The target is an alpha-ketoglutarate-dependent dioxygenase AlkB family protein from Flavobacterium.

Target sequence: MQVKSNYVLLNLYCNGKDGVAWHSDLEQNFCKDAIIASVSFGETRMFRLRHKFRKDIAQVEIPLHHGSLLLIAGTTQSFWQHQVPKTAKDIIPRINLTFRQINRK

Starting binder sequence: PRREIEPNDESTKEFFEMMNKIFNKMLKKSDFSTIVKPPDGEDDEEIDFVVVVRFDDKAAEELFDFAEEFLKRFQ

Predicted complex (target, then binder):
């Protein structure tokens, strides 16, 4: 399986008040089986994953440091949600580039 | 703030081709086991996985500089 990105989303997290609530990346124009590549620069921010349907599966928490590459594949977007929690800590900005394959034509 | 970029010309095409090569190299070299497992061992055909790879400091700086040069074209 290969990464065949043709779309990139840039997200700037200016401070701890910037975050993203629990969600899944499921839009109509996303290729279902594509690998998502997410690159982070700047401040370390926590990345959380929770299962949509199984409450007995523990949440996963991953620190995304400067220079971290997160690869998401398989059915993860169908069965899991993710978030970047806000924090009251005084932190520096984070830049994230999320590479996706979208349906062309 | 968010910005969306699609390959519309030769220079954007080159950016995505280079980034995809880097990502595929990291994907193939990853020894990291799956962090997220399929429910109840029903993973015969598809495997849910999340892989985290950390670039060393030099590689991270080179990657950031490369991406920054590309992104300046859209500012």
């Amino acid at each position: 399986m290969q990464v065949k990105s043709n779309y990139v989303l840039l997200n700037l997290y200016c401070n701890g008040k910037d975050g993203v609530a629990w969600h899944s990346d499921l839009e109509q124009n996303f290729c279902k089986d594509a690998i998502i590549a997410s690159v982070s620069f700047g401040e370390t921010r926590m990345f959380r994953l929770r299962h949509k349907f199984r409450k007995d599966i523990a949440q996963v928490e991953i620190p995304l440091h400067h220079g971290s590459l997160l690869l998401i594949a398989g059915t993860t977007q169908s069965f899991w949600q993710h978030q970047v929690p806000k924090t009251a800590k005084d932190i520096i900005p984070r830049i994230n580039l999320t590479f996706r394959q979208i349906n062309r034509k | 703030p968010r910005r969306e970029i699609e390959p519309n010309d030769e220079s954007t095409k080159e950016f995505f081709e280079m980034m995809n090569k880097i990502f595929n190299k990291m994907l193939k070299k990853s020894d990291f086991s799956t962090i997220v497992k399929p429910p109840d061992g029903e993973d015969d055909e598809e495997i849910d996985f999340v892989v985290v790879v950390r670039f060393d400091d030099k590689a991270a700086e080179e990657l950031f500089d490369f991406a920054e040069e590309f992104l300046k074209r859209f500012q």

All structures and effects described here are computed, not measured by experiment.

If we swap in Met19Leu/Val50Ile, does the binder hold the target any differently from its parent, the best design so far?

Prediction: Yes, its hold is far weaker. In the parent, helical Met19 rests against target Phe99, and strand residue Val50 against target Leu70 and Ile72. Both mutations stay hydrophobic, so shape may matter, but the candidate has no reliable modelled placement to inspect.

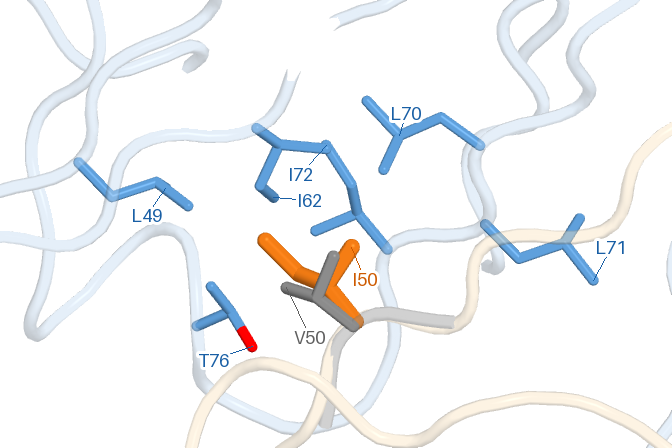
Val50Ile near target Leu70 and Ile72, with the old side chain gray, the new one orange and target residues blue. These views use one predicted model apiece and draw its polar contacts as dashes; the description keeps to bonds found in a majority of the models.

Does Arg2Gln/Pro39Ile gain or lose affinity compared with the parent?

Prediction: Neither; affinity is about the same, so the parent stays. On the binder's first strand, Gln2 keeps the contact with target Leu9 and adds a hydrogen bond to Asn11. Loop residue Ile39 meets target His51 and Ile57, whereas proline only grazed Arg54. Extra contacts need not bring a gain.

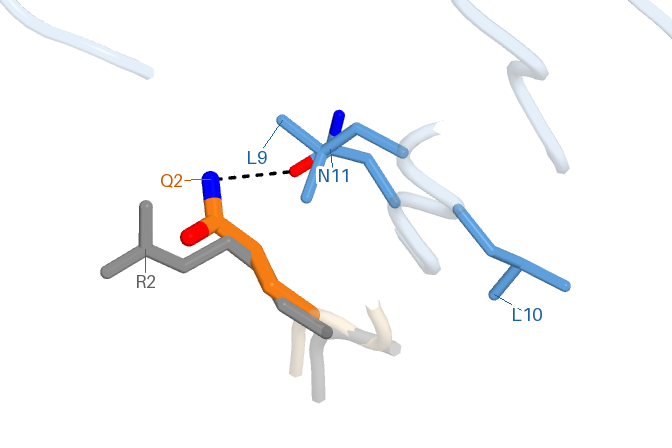
Arg2Gln beside target Leu9, Leu10 and Asn11.

If Phe16Tyr/Phe23Ala were the only difference from the parent, would binding remain the same?

Prediction: No, it would fall sharply, and the complex cannot be modelled with confidence. In the parent's first helix, Phe16 covers target residues 5–8 and Phe99, while Phe23 lies against Val3, Ala37, Val39, Leu69 and Phe99. Adding a hydroxyl to one ring or removing the other could disrupt this largely hydrophobic patch.

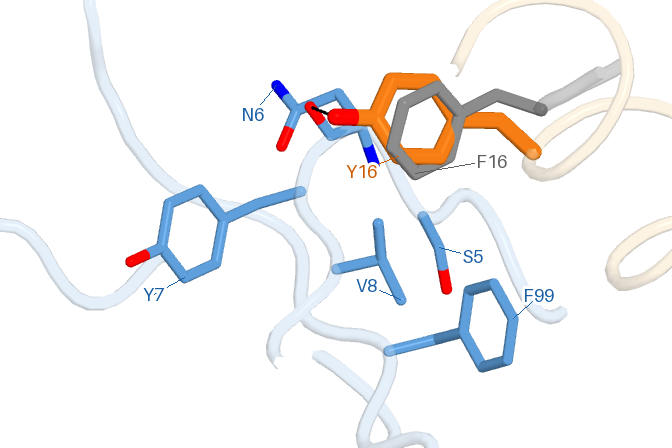
Phe16Tyr with target Ser5 through Val8 and Phe99.

Does swapping in Glu4Gly/Asn20Tyr change the binder's hold?

Prediction: Yes, it loses much of its hold. The parent's Glu4 hydrogen-bonds to target Tyr7, and its Asn20 to Ser5. Glycine may loosen the first strand, or tyrosine may crowd the helix's contact with the target; without a dependable structure, the cause stays open.

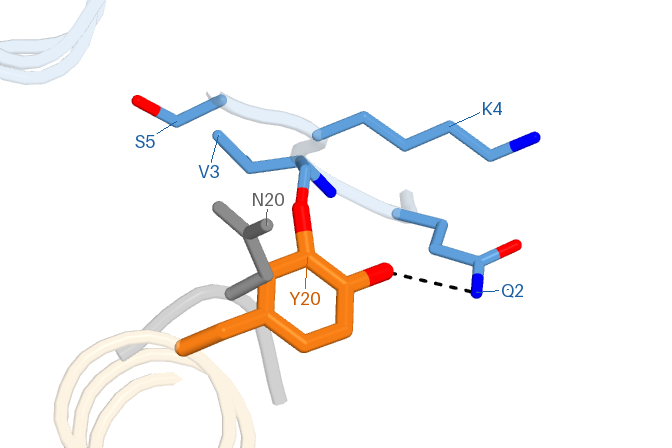
Asn20Tyr near target Gln2, Val3, Lys4 and Ser5.

Does Asp40Leu/Arg54Asp gain or lose affinity?

Prediction: Neither; it roughly matches the parent, which is retained. Loop residue Leu40 replaces a salt bridge to target Arg54 with simple packing. On the second strand, the binder's own position 54 trades packing against target His65 and Ser68 for a hydrogen bond to Ser68. The salt bridge appears dispensable here.

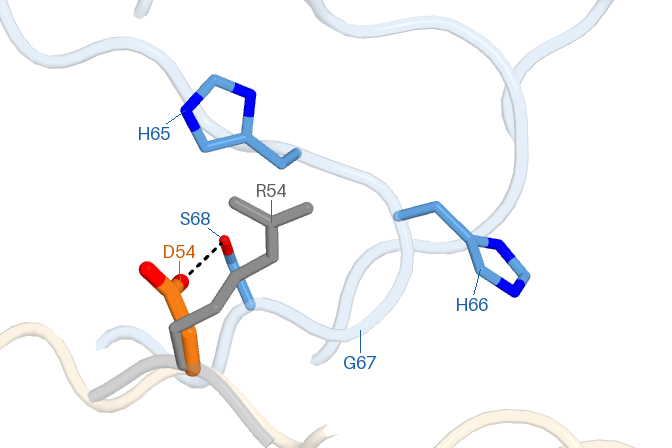
Arg54Asp alongside target His65 through Ser68.

With Phe49Leu/Phe55Leu as the only difference, would binding remain the same?

Prediction: Yes, approximately, and the parent stays. Leu49 and Leu55 preserve the backbone hydrogen bonds to target Ala73 and Gly67, although position 55 loses touch with Leu69. Strand pairing may matter more here than aromatic rings.

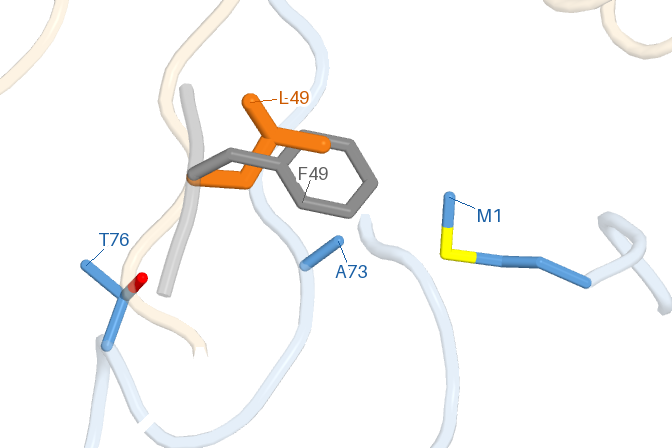
Phe49Leu with target Met1, Ala73 and Thr76.

If we swap in Asn20Asp/Asp40Glu, does the binder hold on any differently?

Prediction: Not really, so neither mutation is kept. Asp20, similar in shape to asparagine, retains the hydrogen bonds to target Ser5. Glu40 keeps its charge but finds no lasting partner, again suggesting that the bridge to target Arg54 contributes little.

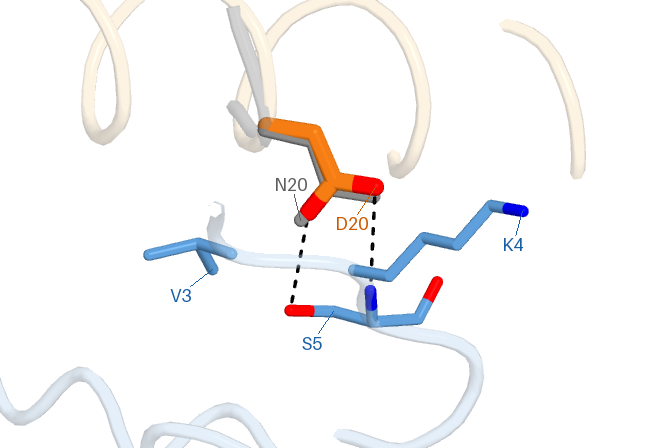
Asn20Asp beside target Val3, Lys4 and Ser5.

Does Glu6Asp/Val51Pro gain or lose affinity against the parent?

Prediction: It loses affinity. The shorter Asp6 no longer reaches target Tyr7 or Ile102. Pro51, lacking an amide hydrogen, gives up valine's backbone bonding to target Leu71, and binder Phe49 separates from Ala73. Broken strand pairing is a plausible cause, though the mutations are not tested apart.

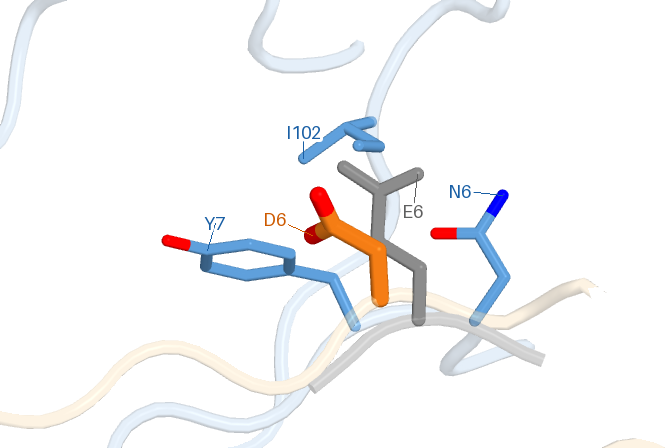
Glu6Asp near target Asn6, Tyr7 and Ile102.

Would binding remain the same with Phe23Ile/Asp40Leu?

Prediction: No, it would decrease. Ile23 keeps most of the ring's hydrophobic neighbours but misses target Val39, while Leu40 only brushes target Arg54. Since Asp40Leu was tolerated in another pairing, poorer filling at position 23 is the likelier explanation.

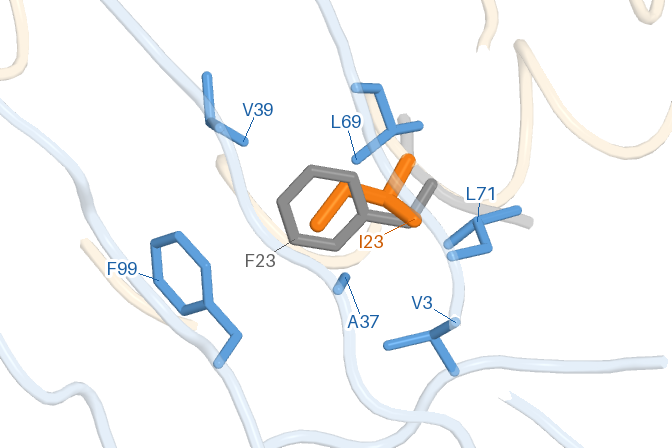
Phe23Ile among target Val3, Ala37, Val39, Leu69, Leu71 and Phe99.

Does the binder hold on differently with Ile5Tyr/Asp40Trp?

Prediction: Not really, and the parent remains. Tyr5 loses isoleucine's backbone bonding and close packing with target Val8, and Trp40 makes no persistent contact. The contacts do not explain why these losses cost so little.

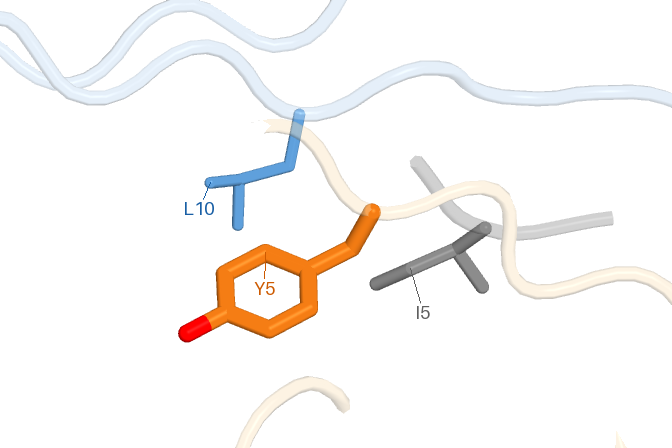
Ile5Tyr near target Leu10, with the old binder laid onto the new pose.

Does Asp48Ser/Leu63Phe gain or lose affinity?

Prediction: Neither; affinity is roughly conserved, and the parent is kept. Ser48, at the start of the second strand, still hydrogen-bonds to target Thr75 but no longer to its backbone. In the second helix, Phe63 adds target Val39 to the existing Phe41 contact. Small gains and losses may cancel.

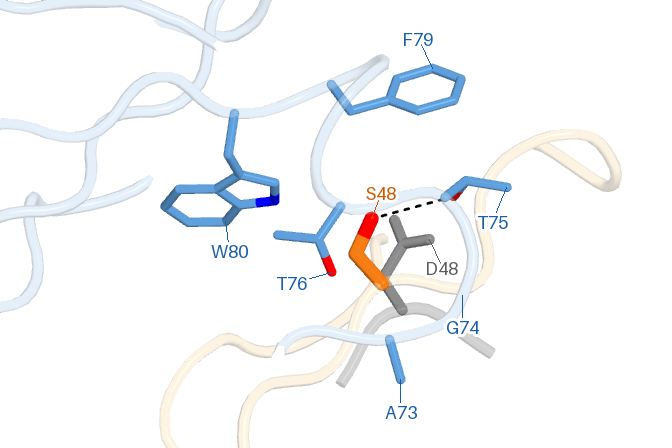
Asp48Ser with target Ala73 through Thr76, Phe79 and Trp80.

If Arg3Phe/Asn20Gln were the only difference, would binding remain the same?

Prediction: No, it would drop. Phe3 keeps its backbone bond to target Leu10 and now also leans against that residue. The longer Gln20 touches target Lys4 but leaves Ser5, and binder Leu71 parts from target Leu97. Which change is responsible is unclear.

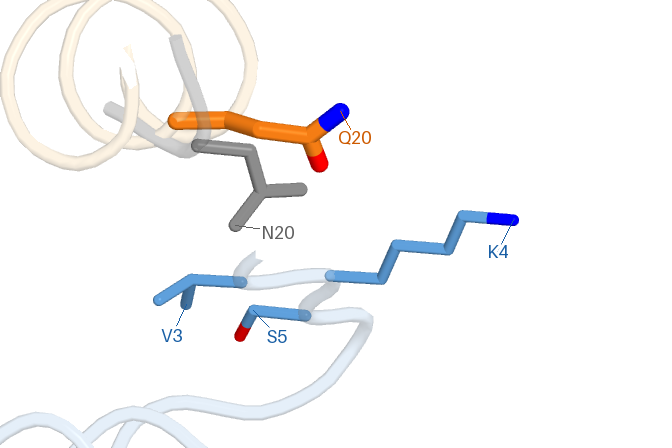
Asn20Gln beside target Val3, Lys4 and Ser5.

If we swap in Leu27Arg/Phe49Tyr, does the hold change?

Prediction: Yes, it weakens greatly, and no credible bound arrangement emerges. The parent's Leu27 sits against target Leu71, and its Phe49 against Ala73. These nonpolar surfaces may suit neither a charge nor a hydroxyl, and either mutation could be responsible.

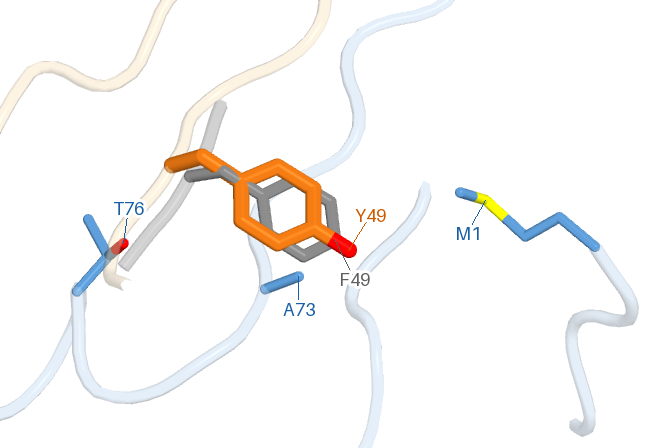
Phe49Tyr near target Met1, Ala73 and Thr76.

Does Ile47Glu/Asp48Gln gain or lose affinity compared with the parent?

Prediction: It gains affinity and becomes the new parent. Where Ile47 only skimmed target Ala73 and Gly74, Glu47 forms a backbone hydrogen bond with Thr75. Gln48 gives up aspartate's hydrogen bonds to Thr75 but reaches target Phe79 and hydrogen-bonds to Trp80. Together they seem to anchor this end of the strand better.

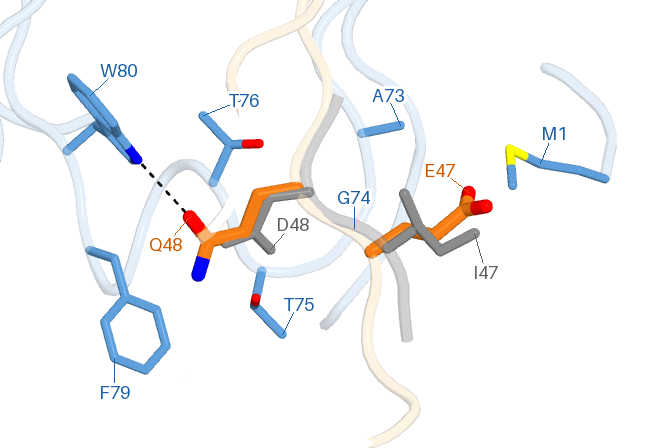
Asp48Gln and Ile47Glu with target Ala73, Gly74, Thr75, Thr76, Phe79 and Trp80.

Would binding remain the same if Glu47Ser/Phe49Met were added to this parent?

Prediction: Yes, about the same, so they are not carried forward. Ser47 keeps the backbone bond to target Thr75, which suggests that glutamate's charge is unnecessary. Met49 reproduces phenylalanine's contacts with target Met1, Ala73 and Thr76.

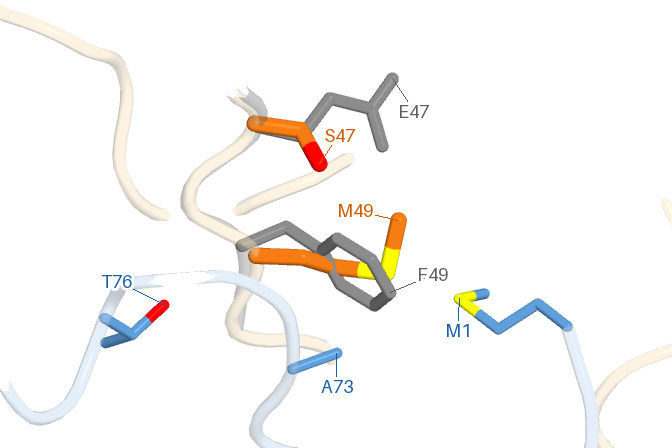
Phe49Met and Glu47Ser near target Met1, Ala73 and Thr76.

Does swapping in Asn20Ile/Val51Ala change the binder's hold?

Prediction: Yes, it holds on better, and this candidate becomes the parent. Ile20 rests against target Ser5 without asparagine's hydrogen bonds, so those are evidently not essential. Ala51 preserves backbone pairing with target Leu71. Binder Phe32 now meets that leucine and Phe23 regains target Val39, while Phe15 and Phe16 leave target Phe99. The pair may let the binder settle more favorably, but neither earns the credit alone.

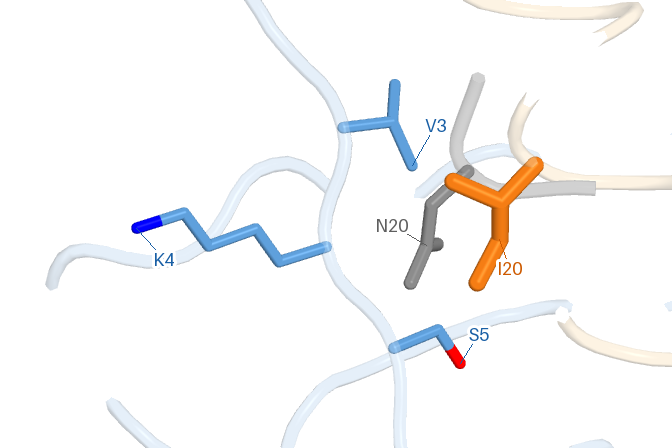
Asn20Ile beside target Val3, Lys4 and Ser5.

Does Met19Ala/Arg54Lys gain or lose affinity?

Prediction: It loses a great deal of affinity. Ala19 scarcely reaches target Phe99, Lys54 loses arginine's contact with target His65, and binder Pro1 detaches from target Leu12. An earlier parent tolerated aspartate at position 54, so suspicion falls on the missing methionine, without proof.

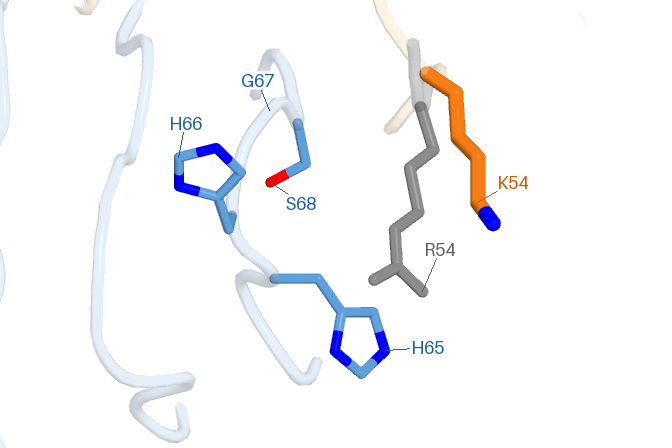
Arg54Lys alongside target His65 through Ser68.

The best design overall carries Asn20Ile/Ile47Glu/Asp48Gln/Val51Ala. It is predicted to bind far better than the start, with a confidently modelled interface.

Final binder sequence: PRREIEPNDESTKEFFEMMIKIFNKMLKKSDFSTIVKPPDGEDDEEEQFVAVVRFDDKAAEELFDFAEEFLKRFQ

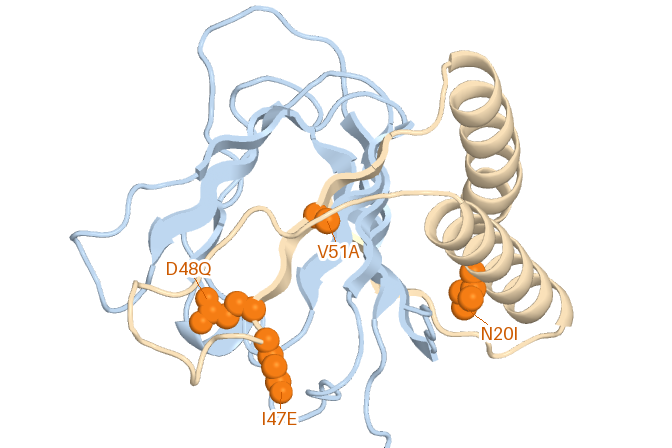
The whole final complex, with the target pale blue, the binder pale orange and side chains that differ from the start as orange spheres.

The predictions favor a binder that pairs with two target strand edges: binder positions 1, 3 and 5 with target Leu12, Leu10 and Val8, and positions 49, 51, 53 and 55 with Ala73, Leu71, Leu69 and Gly67. They also favor hydrophobic helix side chains, particularly Met19 against target Phe99 and Phe23 against Ala37, Val39, Leu69 and Phe99, supported by Phe16 and Leu27.

The preferred pairs are Glu47 with Gln48, which reaches target Phe79 and Trp80, and Ile20 with a small Ala51. Position 47 also accepts serine, position 49 accepts phenylalanine, leucine or methionine, and position 40 tolerates varied chemistry.

With the caution that every mutation was tested in a pair, the predictions argue against proline within the paired strand, smaller side chains at 19 or 23, tyrosine or glutamine at 20, and added charge or hydroxyls at the hydrophobic contacts of 16, 27 and 49. Even the conservative Met19Leu/Val50Ile fares poorly, so shape appears to matter as well as hydrophobicity.